Biochemist: The target is a cupin type-2 domain-containing protein: MKTYSKTKIGNEGRVELHDQLGLTGAEISINQMPAGSNVPFVHAHKNNEEIYGILSGKGKAVIDGDEISLEAGDWLRISPAAKRQFFAGDDSSITYICIQVKENSLEGYTMDDAVAY

The starting nanobody, numbered sequentially along its chain, is: EVQLVESGGRLVRTGGSLRLSCAASGRTFSVNDMGWFRQAPGKEREVVAAIDLKVGYTWHADFVKGRFTISRDNAKNTVYLQMNSLKPEDTAVYYCAAQTLDSTISRYVDYWGQGTQVTVSS

Modelled complex:
Amino acid sequence: MKTYSKTKIGNEGRVELHDQLGLTGAEISINQMPAGSNVPFVHAHKNNEEIYGILSGKGKAVIDGDEISLEAGDWLRISPAAKRQFFAGDDSSITYICIQVKENSLEGYTMDDAVAY
Amino acid sequence: EVQLVESGGRLVRTGGSLRLSCAASGRTFSVNDMGWFRQAPGKEREVVAAIDLKVGYTWHADFVKGRFTISRDNAKNTVYLQMNSLKPEDTAVYYCAAQTLDSTISRYVDYWGQGTQVTVSS
């Protein structure tokens, strides 16, 4: 039984990594949205916060009615109950990572968790 | 206003396949998104798959894990849900849903269909 897993993302529009990598602490998706597209329907979560990292392109998010411009290098944290919908630019695609984790589950994140050999 | 009519729900065995259809009529030019939701007895209604009608960008819920595929036929104002590798936990009433483009985000779904029953037996 190996202690690691590896996968490669193709040009799919959306890929979830939980099953591909056997994740136990987070869900991670890679989202490649063509120009002019949007995530269908506004949605929110019950428990999980979401972190979005913009890898390339441009677009916007509407979050609880606030429009937020997005470009490569931008990162967002969105609380579970916030209503959100993501849009690619009219003339630009957008590619982003979305990470879902249970709100308030962060612990052991510092150097104290690391062991040197 | 928009009317949505689902069809295709029936009894199937575990591992079987089924295709649901949703025909939209009325003022369909204003519809931006369409999708499928489901509701099992005693559970909340949940989104299964959705599609943006401008470009055809699709989204599928994790619990269908590549087993279900949404698609569209714009000439017929119809969206489909191809359901493969069906499991007993997929038993539910499946609803077609539509959302119009709106500068406010005060509602998730503007129009619902009447629902079609899918039952998956062992």

Structural biologist: Every structure and effect on binding we discuss comes from computation, not from experiment.

Biochemist: What does D33L+Y57N do to the nanobody?

Structural biologist: It is predicted to bind far worse, with no reliable pose. In the parent sequence, CDR1's D33 hydrogen-bonds to target N38 and the F41 backbone, while CDR2's Y57 lies against target G13, M33, P34, S37, V39 and P40. Leucine cannot make those bonds, and asparagine offers much less surface.

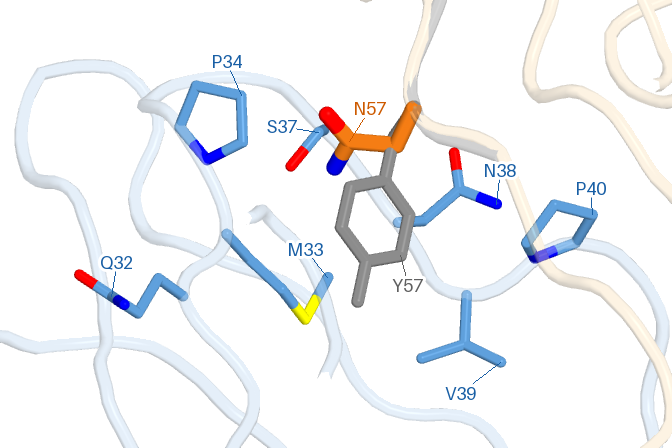
Y57N is overlaid on the parent pose near target M33, P34 and P40, with the old side chain gray, the new one orange and the target blue. Each close-up shows one of several predicted models, with close polar atoms joined by dashes; only those that persist from model to model count as bonds in the text.

Biochemist: And D33W with Q99K in CDR3?

Structural biologist: The modelled interface deteriorates sharply. Both original residues touch target F41. The variant's placement is uncertain, but a bulky indole and a positive charge may fit badly beside that nonpolar ring.

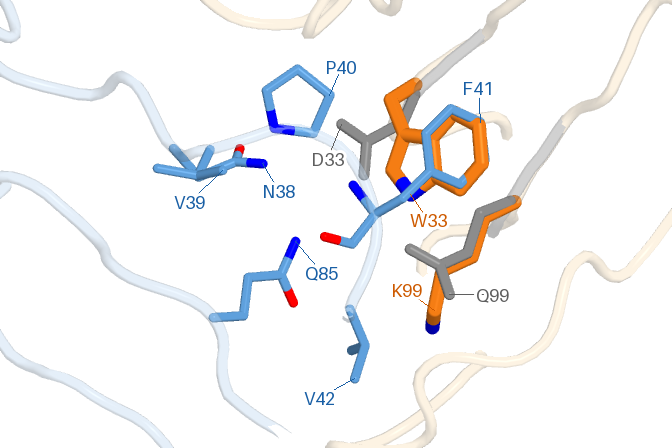
D33W+Q99K is overlaid on the parent pose near target N38, F41 and V42.

Biochemist: What about M34F+A50R?

Structural biologist: That is a much poorer predicted binder, without a dependable pose. CDR1's M34 only grazes target F41, whereas CDR2's small A50 sits against P40 and F41. Arginine could crowd that spot, though either mutation may be responsible.

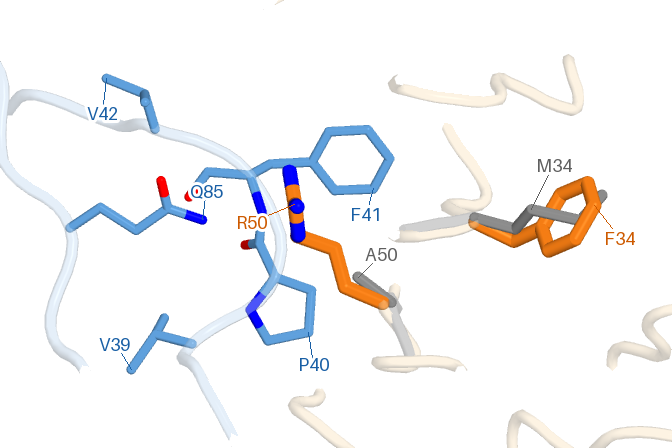
M34F+A50R is overlaid on the parent pose beside target P40 and F41.

Biochemist: Suppose M34F comes with Y57S instead?

Structural biologist: Predicted binding is again far worse, and the new contacts are uncertain. Serine cannot span the target's P34 to P40 loop as tyrosine does, but M34F remains a suspect too.

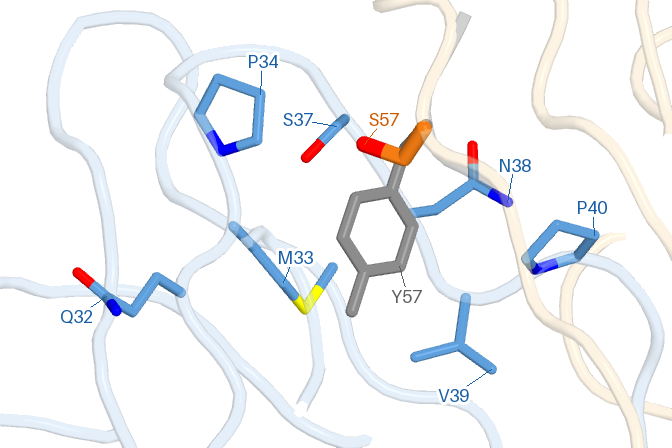
Y57S is overlaid on the parent pose near target P34, S37 and P40.

Biochemist: And G35A+Y57S?

Structural biologist: It too is a far poorer predicted binder, with no settled placement. Besides losing the tyrosine ring, it adds a methyl in CDR1, where G35 just brushes target F41. The two effects cannot be separated.

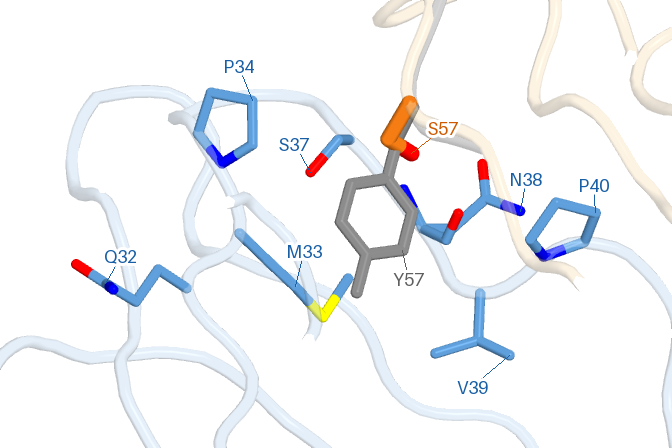
Y57S appears on the parent pose beside target M33, P34 and V39.

Biochemist: How does I51L+D52S fare in CDR2?

Structural biologist: The modelled interface deteriorates greatly, leaving no trustworthy pose. Binder I51 hardly reaches target P40, but D52 rests against target S37 and hydrogen-bonds to the N38 backbone. Serine may be too short to replace it.

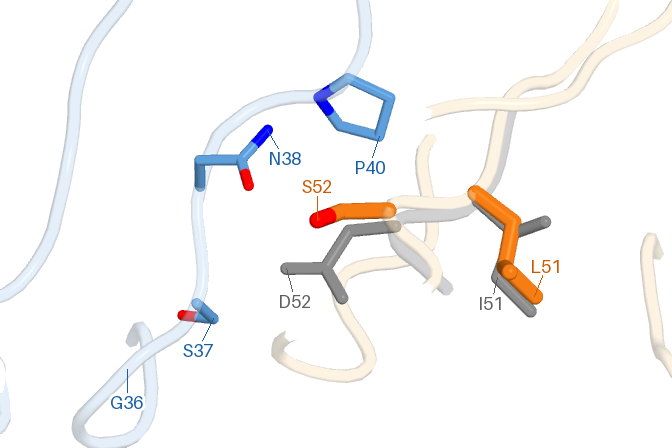
I51L+D52S is overlaid on the parent pose near target S37, N38 and P40.

Biochemist: What happens with Y57Q+I105P?

Structural biologist: It is predicted to bind much worse. Flexible, polar glutamine replaces the broadly packed ring, and proline replaces a CDR3 residue touching target G65. Without a reliable pose, lost aromatic packing is only a plausible explanation.

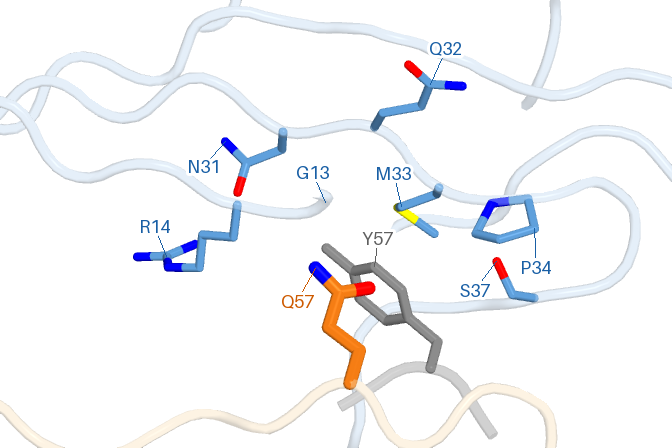
Y57Q is shown with target R14, M33 and P34.

Biochemist: And Q99F+I105M, both in CDR3?

Structural biologist: Predicted binding is far worse. The original residues meet target F41 and G65, respectively. Phenylalanine might seem a natural partner for F41, but the variant has no clear placement, and the contacts do not explain the loss.

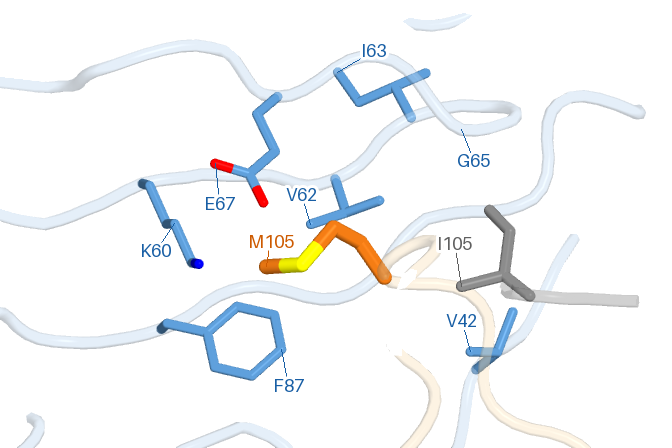
I105M is overlaid on the parent pose near target V62, G65 and E67.

Biochemist: What does D33N+Y57Q give?

Structural biologist: A much poorer predicted binder, of uncertain pose. Asparagine keeps aspartate's size but swaps an acceptor oxygen for a donor group, which could disturb the bonds to target N38 and F41. The missing tyrosine could equally account for it.

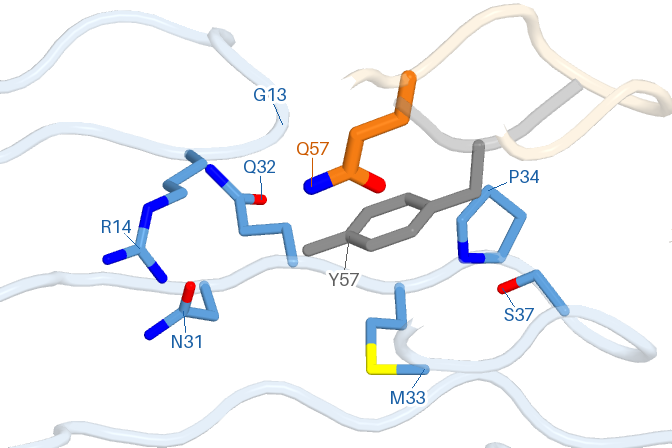
Y57Q is drawn beside target M33, P34 and S37.

Biochemist: How about G35W+K54Y?

Structural biologist: The modelled interface deteriorates severely, and no convincing pose emerges. CDR2 gives up the lysine that hydrogen-bonds to target N38, while tryptophan may not fit where glycine sits near target F41.

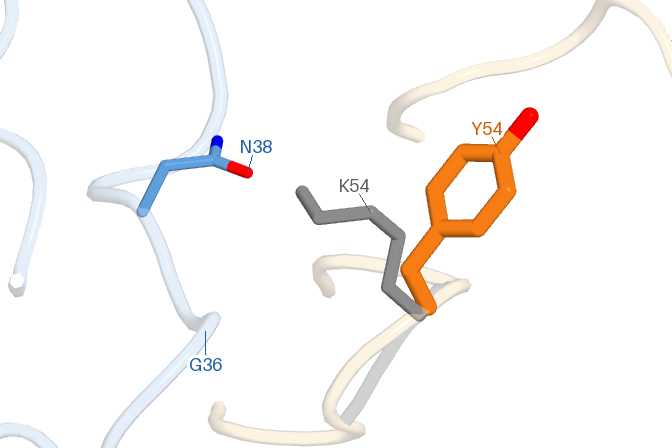
K54Y is overlaid on the parent pose near target G36 and N38.

Biochemist: And A50V+K54S?

Structural biologist: This variant is also predicted to bind far worse, with its contacts unresolved. Even valine may be too large against target P40 and F41, and serine probably lacks lysine's reach toward target N38.

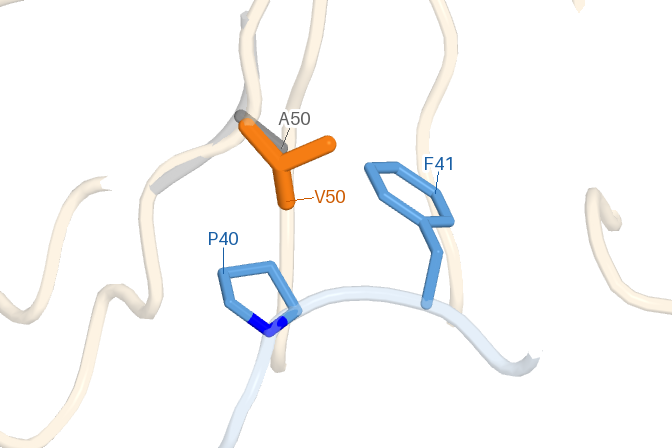
A50V is overlaid on the parent pose against target P40 and F41.

Biochemist: What comes of V55M+A97T?

Structural biologist: It is a far poorer predicted binder. CDR2's V55 nestles against target G36 and S37, and CDR3's A97 skims target F41. Both replacements are larger, so crowding is possible, but the pose is too doubtful to tell.

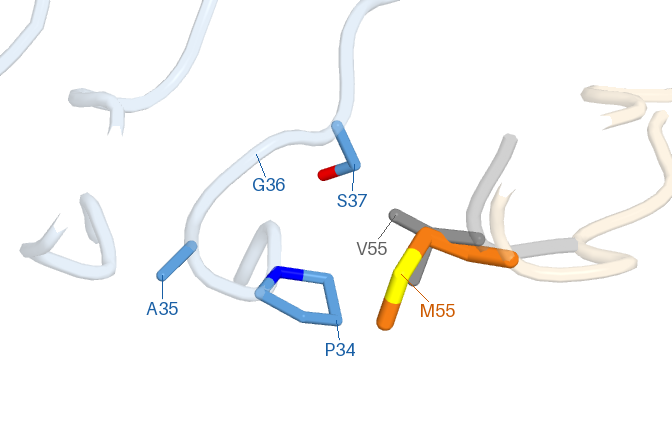
V55M is shown with target A35, G36 and S37.

Biochemist: What about D52E+L101I?

Structural biologist: The modelled interface improves greatly, and this becomes the parent sequence. E52 lies against target S37 and N38, although D52's hydrogen bond to the N38 backbone is gone. Binder W59 also gains contact with target P40. CDR3 position 101 has no consistent target contact before or after. Glutamate's extra methylene may fit the loop better while keeping the charge, but an indirect contribution from L101I cannot be excluded.

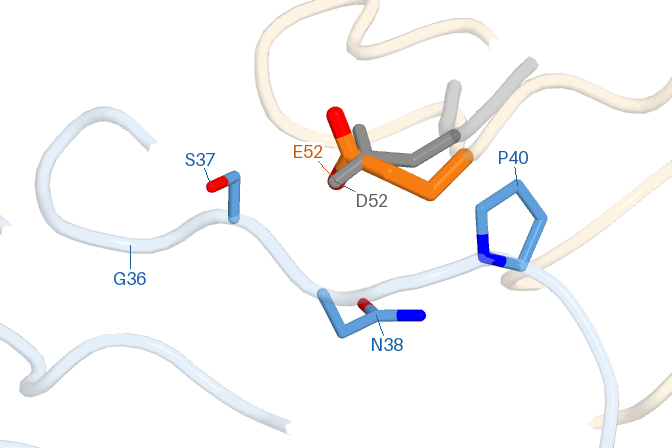
D52E is shown with target S37, N38 and P40.

Biochemist: On that background, what does I105P+V109T do?

Structural biologist: It is predicted to bind better, so both mutations join the parent sequence. I105 has no persistent contact by this stage, whereas P105 meets the target's strand residues V62 and E67. T109 gives up valine's contact with target F41. Elsewhere, binder Q99 gains target V42, and binder W59 trades target P40 for R14. Proline may hold CDR3 in a useful shape, which suggests that Y57Q was the trouble in their earlier pairing, though the background differs.

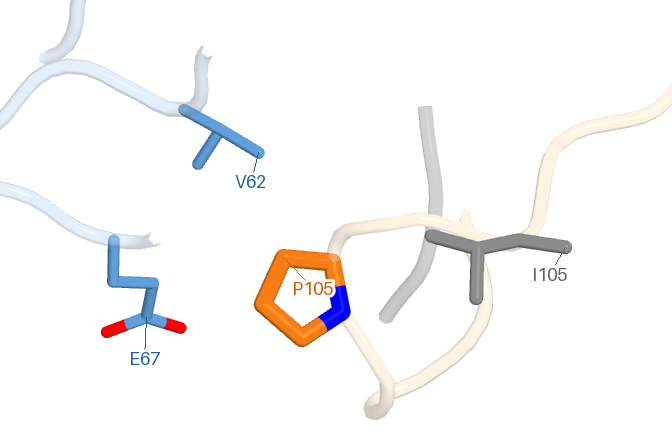
I105P is shown with target V62 and E67.

Biochemist: And Y57W+P105M?

Structural biologist: That is a poorer predicted binder. W57 keeps tyrosine's contacts and adds target R14, but M105 loses the hold on target V62 and E67. The lost CDR3 packing may outweigh anything the larger ring offers.

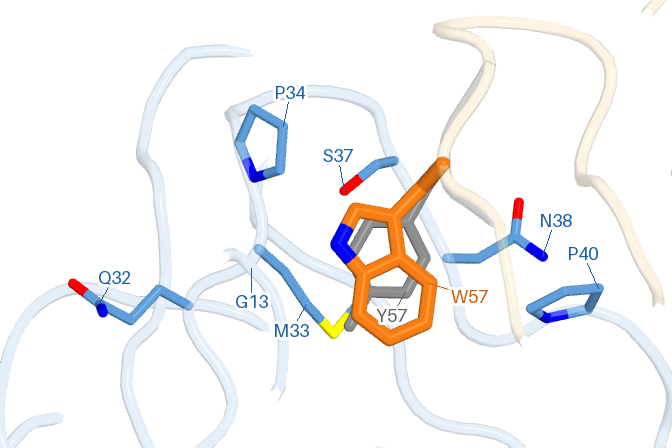
Y57W is shown with target M33, P34, S37 and P40.

Biochemist: How does Y57S+W59D compare?

Structural biologist: The modelled interface deteriorates sharply. S57 only brushes target P34, S37 and P40, and D59 scarcely reaches target R14 despite their opposite charges. Binder K54 gains a hydrogen bond to the target's G36 backbone, while binder Q99 loses target V42. The two CDR2 rings seem to supply coverage that small polar residues cannot.

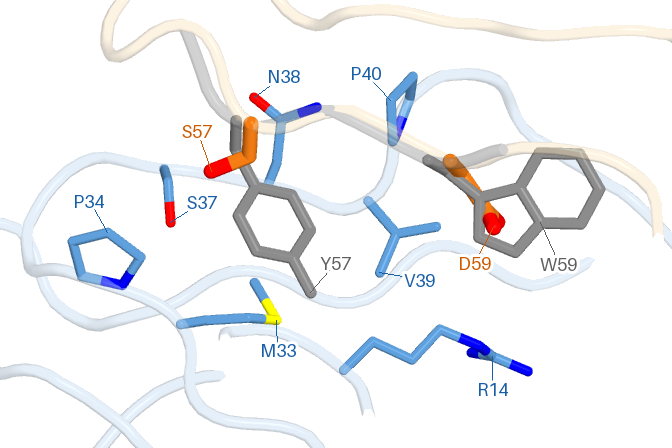
Y57S+W59D is shown with target R14, P34, S37 and P40.

Biochemist: What about D33Y+Y57I?

Structural biologist: It is predicted to bind far worse, with no dependable pose. In the parent sequence, D33 now hydrogen-bonds to target Q85 as well as N38 and the F41 backbone. Tyrosine is probably too bulky for that network, and isoleucine, though hydrophobic, lacks Y57's flat face.

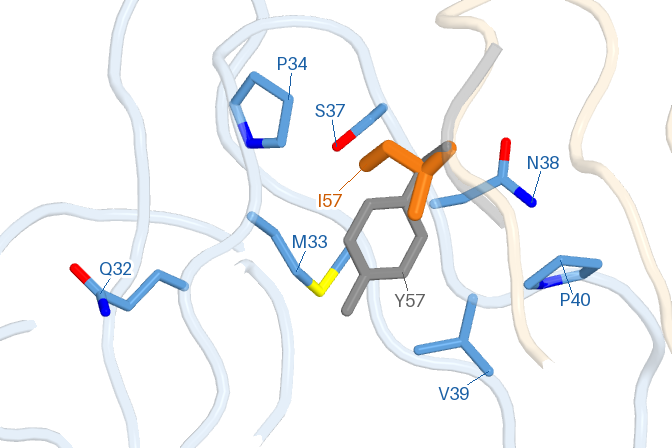
Y57I is overlaid on the parent pose near target M33, P34 and P40.

Biochemist: And I51T+W59Y?

Structural biologist: Predicted binding is worse. Position 51 stays at the fringe of target P40, while Y59 loses tryptophan's contact with target R14 and merely grazes P40. Framework F37 gains target F41, but binder P105 loses target V62. The smaller ring may cover the arginine less well, although I51T could also matter.

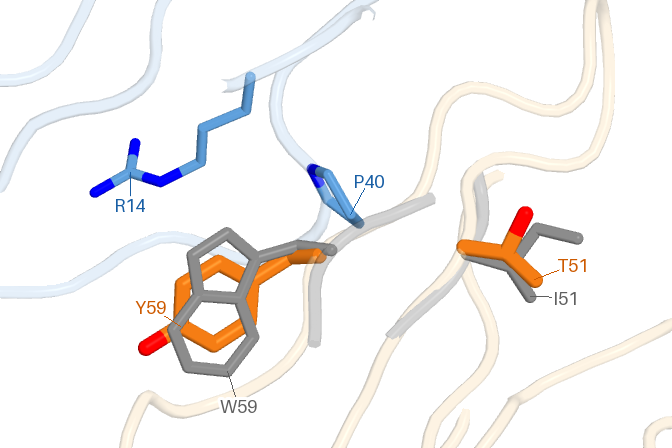
I51T+W59Y is shown with target R14 and P40.

Biochemist: What does V55A+S106T do?

Structural biologist: It makes a much poorer predicted binder that cannot be placed reliably. Binder V55 touches target G36 and S37, and CDR3's S106 touches target G65. Alanine may leave a gap, or threonine's extra methyl may obstruct a close approach.

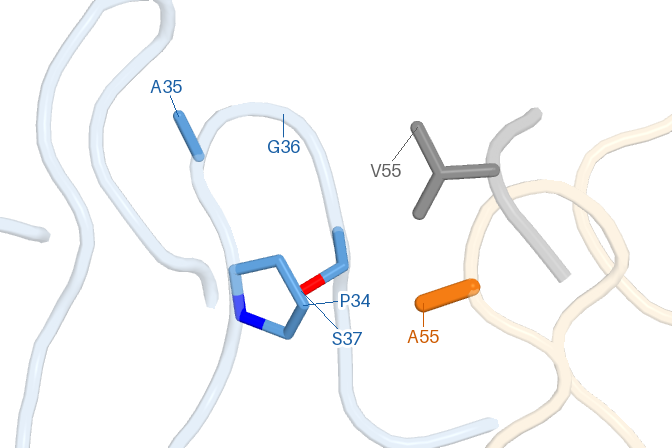
V55A is shown with target P34, G36 and S37.

Biochemist: Which design is best overall?

Structural biologist: The one carrying D52E+L101I+I105P+V109T. It is predicted to bind far better than the start, with moderate confidence in its modelled interface: EVQLVESGGRLVRTGGSLRLSCAASGRTFSVNDMGWFRQAPGKEREVVAAIELKVGYTWHADFVKGRFTISRDNAKNTVYLQMNSLKPEDTAVYYCAAQTIDSTPSRYTDYWGQGTQVTVSS

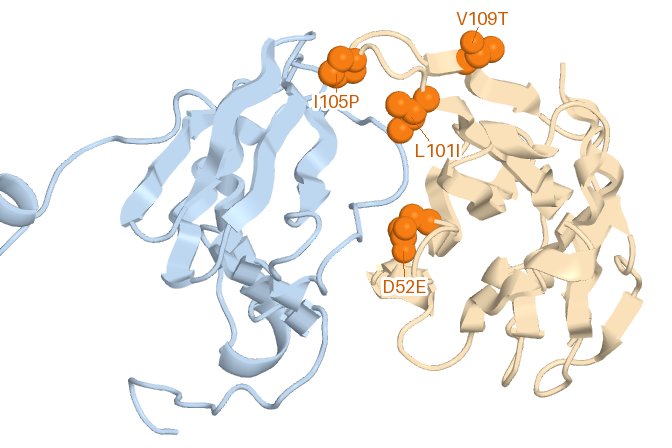
The final complex shows the target in pale blue and the binder in pale orange, with mutated side chains as orange spheres.

Biochemist: So what does this target want from a binder?

Structural biologist: The predictions favor close coverage of its loop from P34 to V42. On the binder, that means D33 and its fellow polar residues N32 and K54 hydrogen-bonding to target N38, with glutamate at 52 alongside. Small A50 and A97, together with Q99, meet target F41, and compact V55 fits against target G36 and S37. Position 57 appears to need a broad aromatic face, and tryptophan at 59 suits target R14. Further out, binder P105 meets target V62 and E67, S106 lies by target G65, and framework E44 forms a salt bridge with target K46.

The predictions disfavor variants that remove the rings at binder 57 and 59, add bulk at 33, 35 or 50, or resize V55. Since the mutations all come in pairs, these preferences at single positions remain inferences.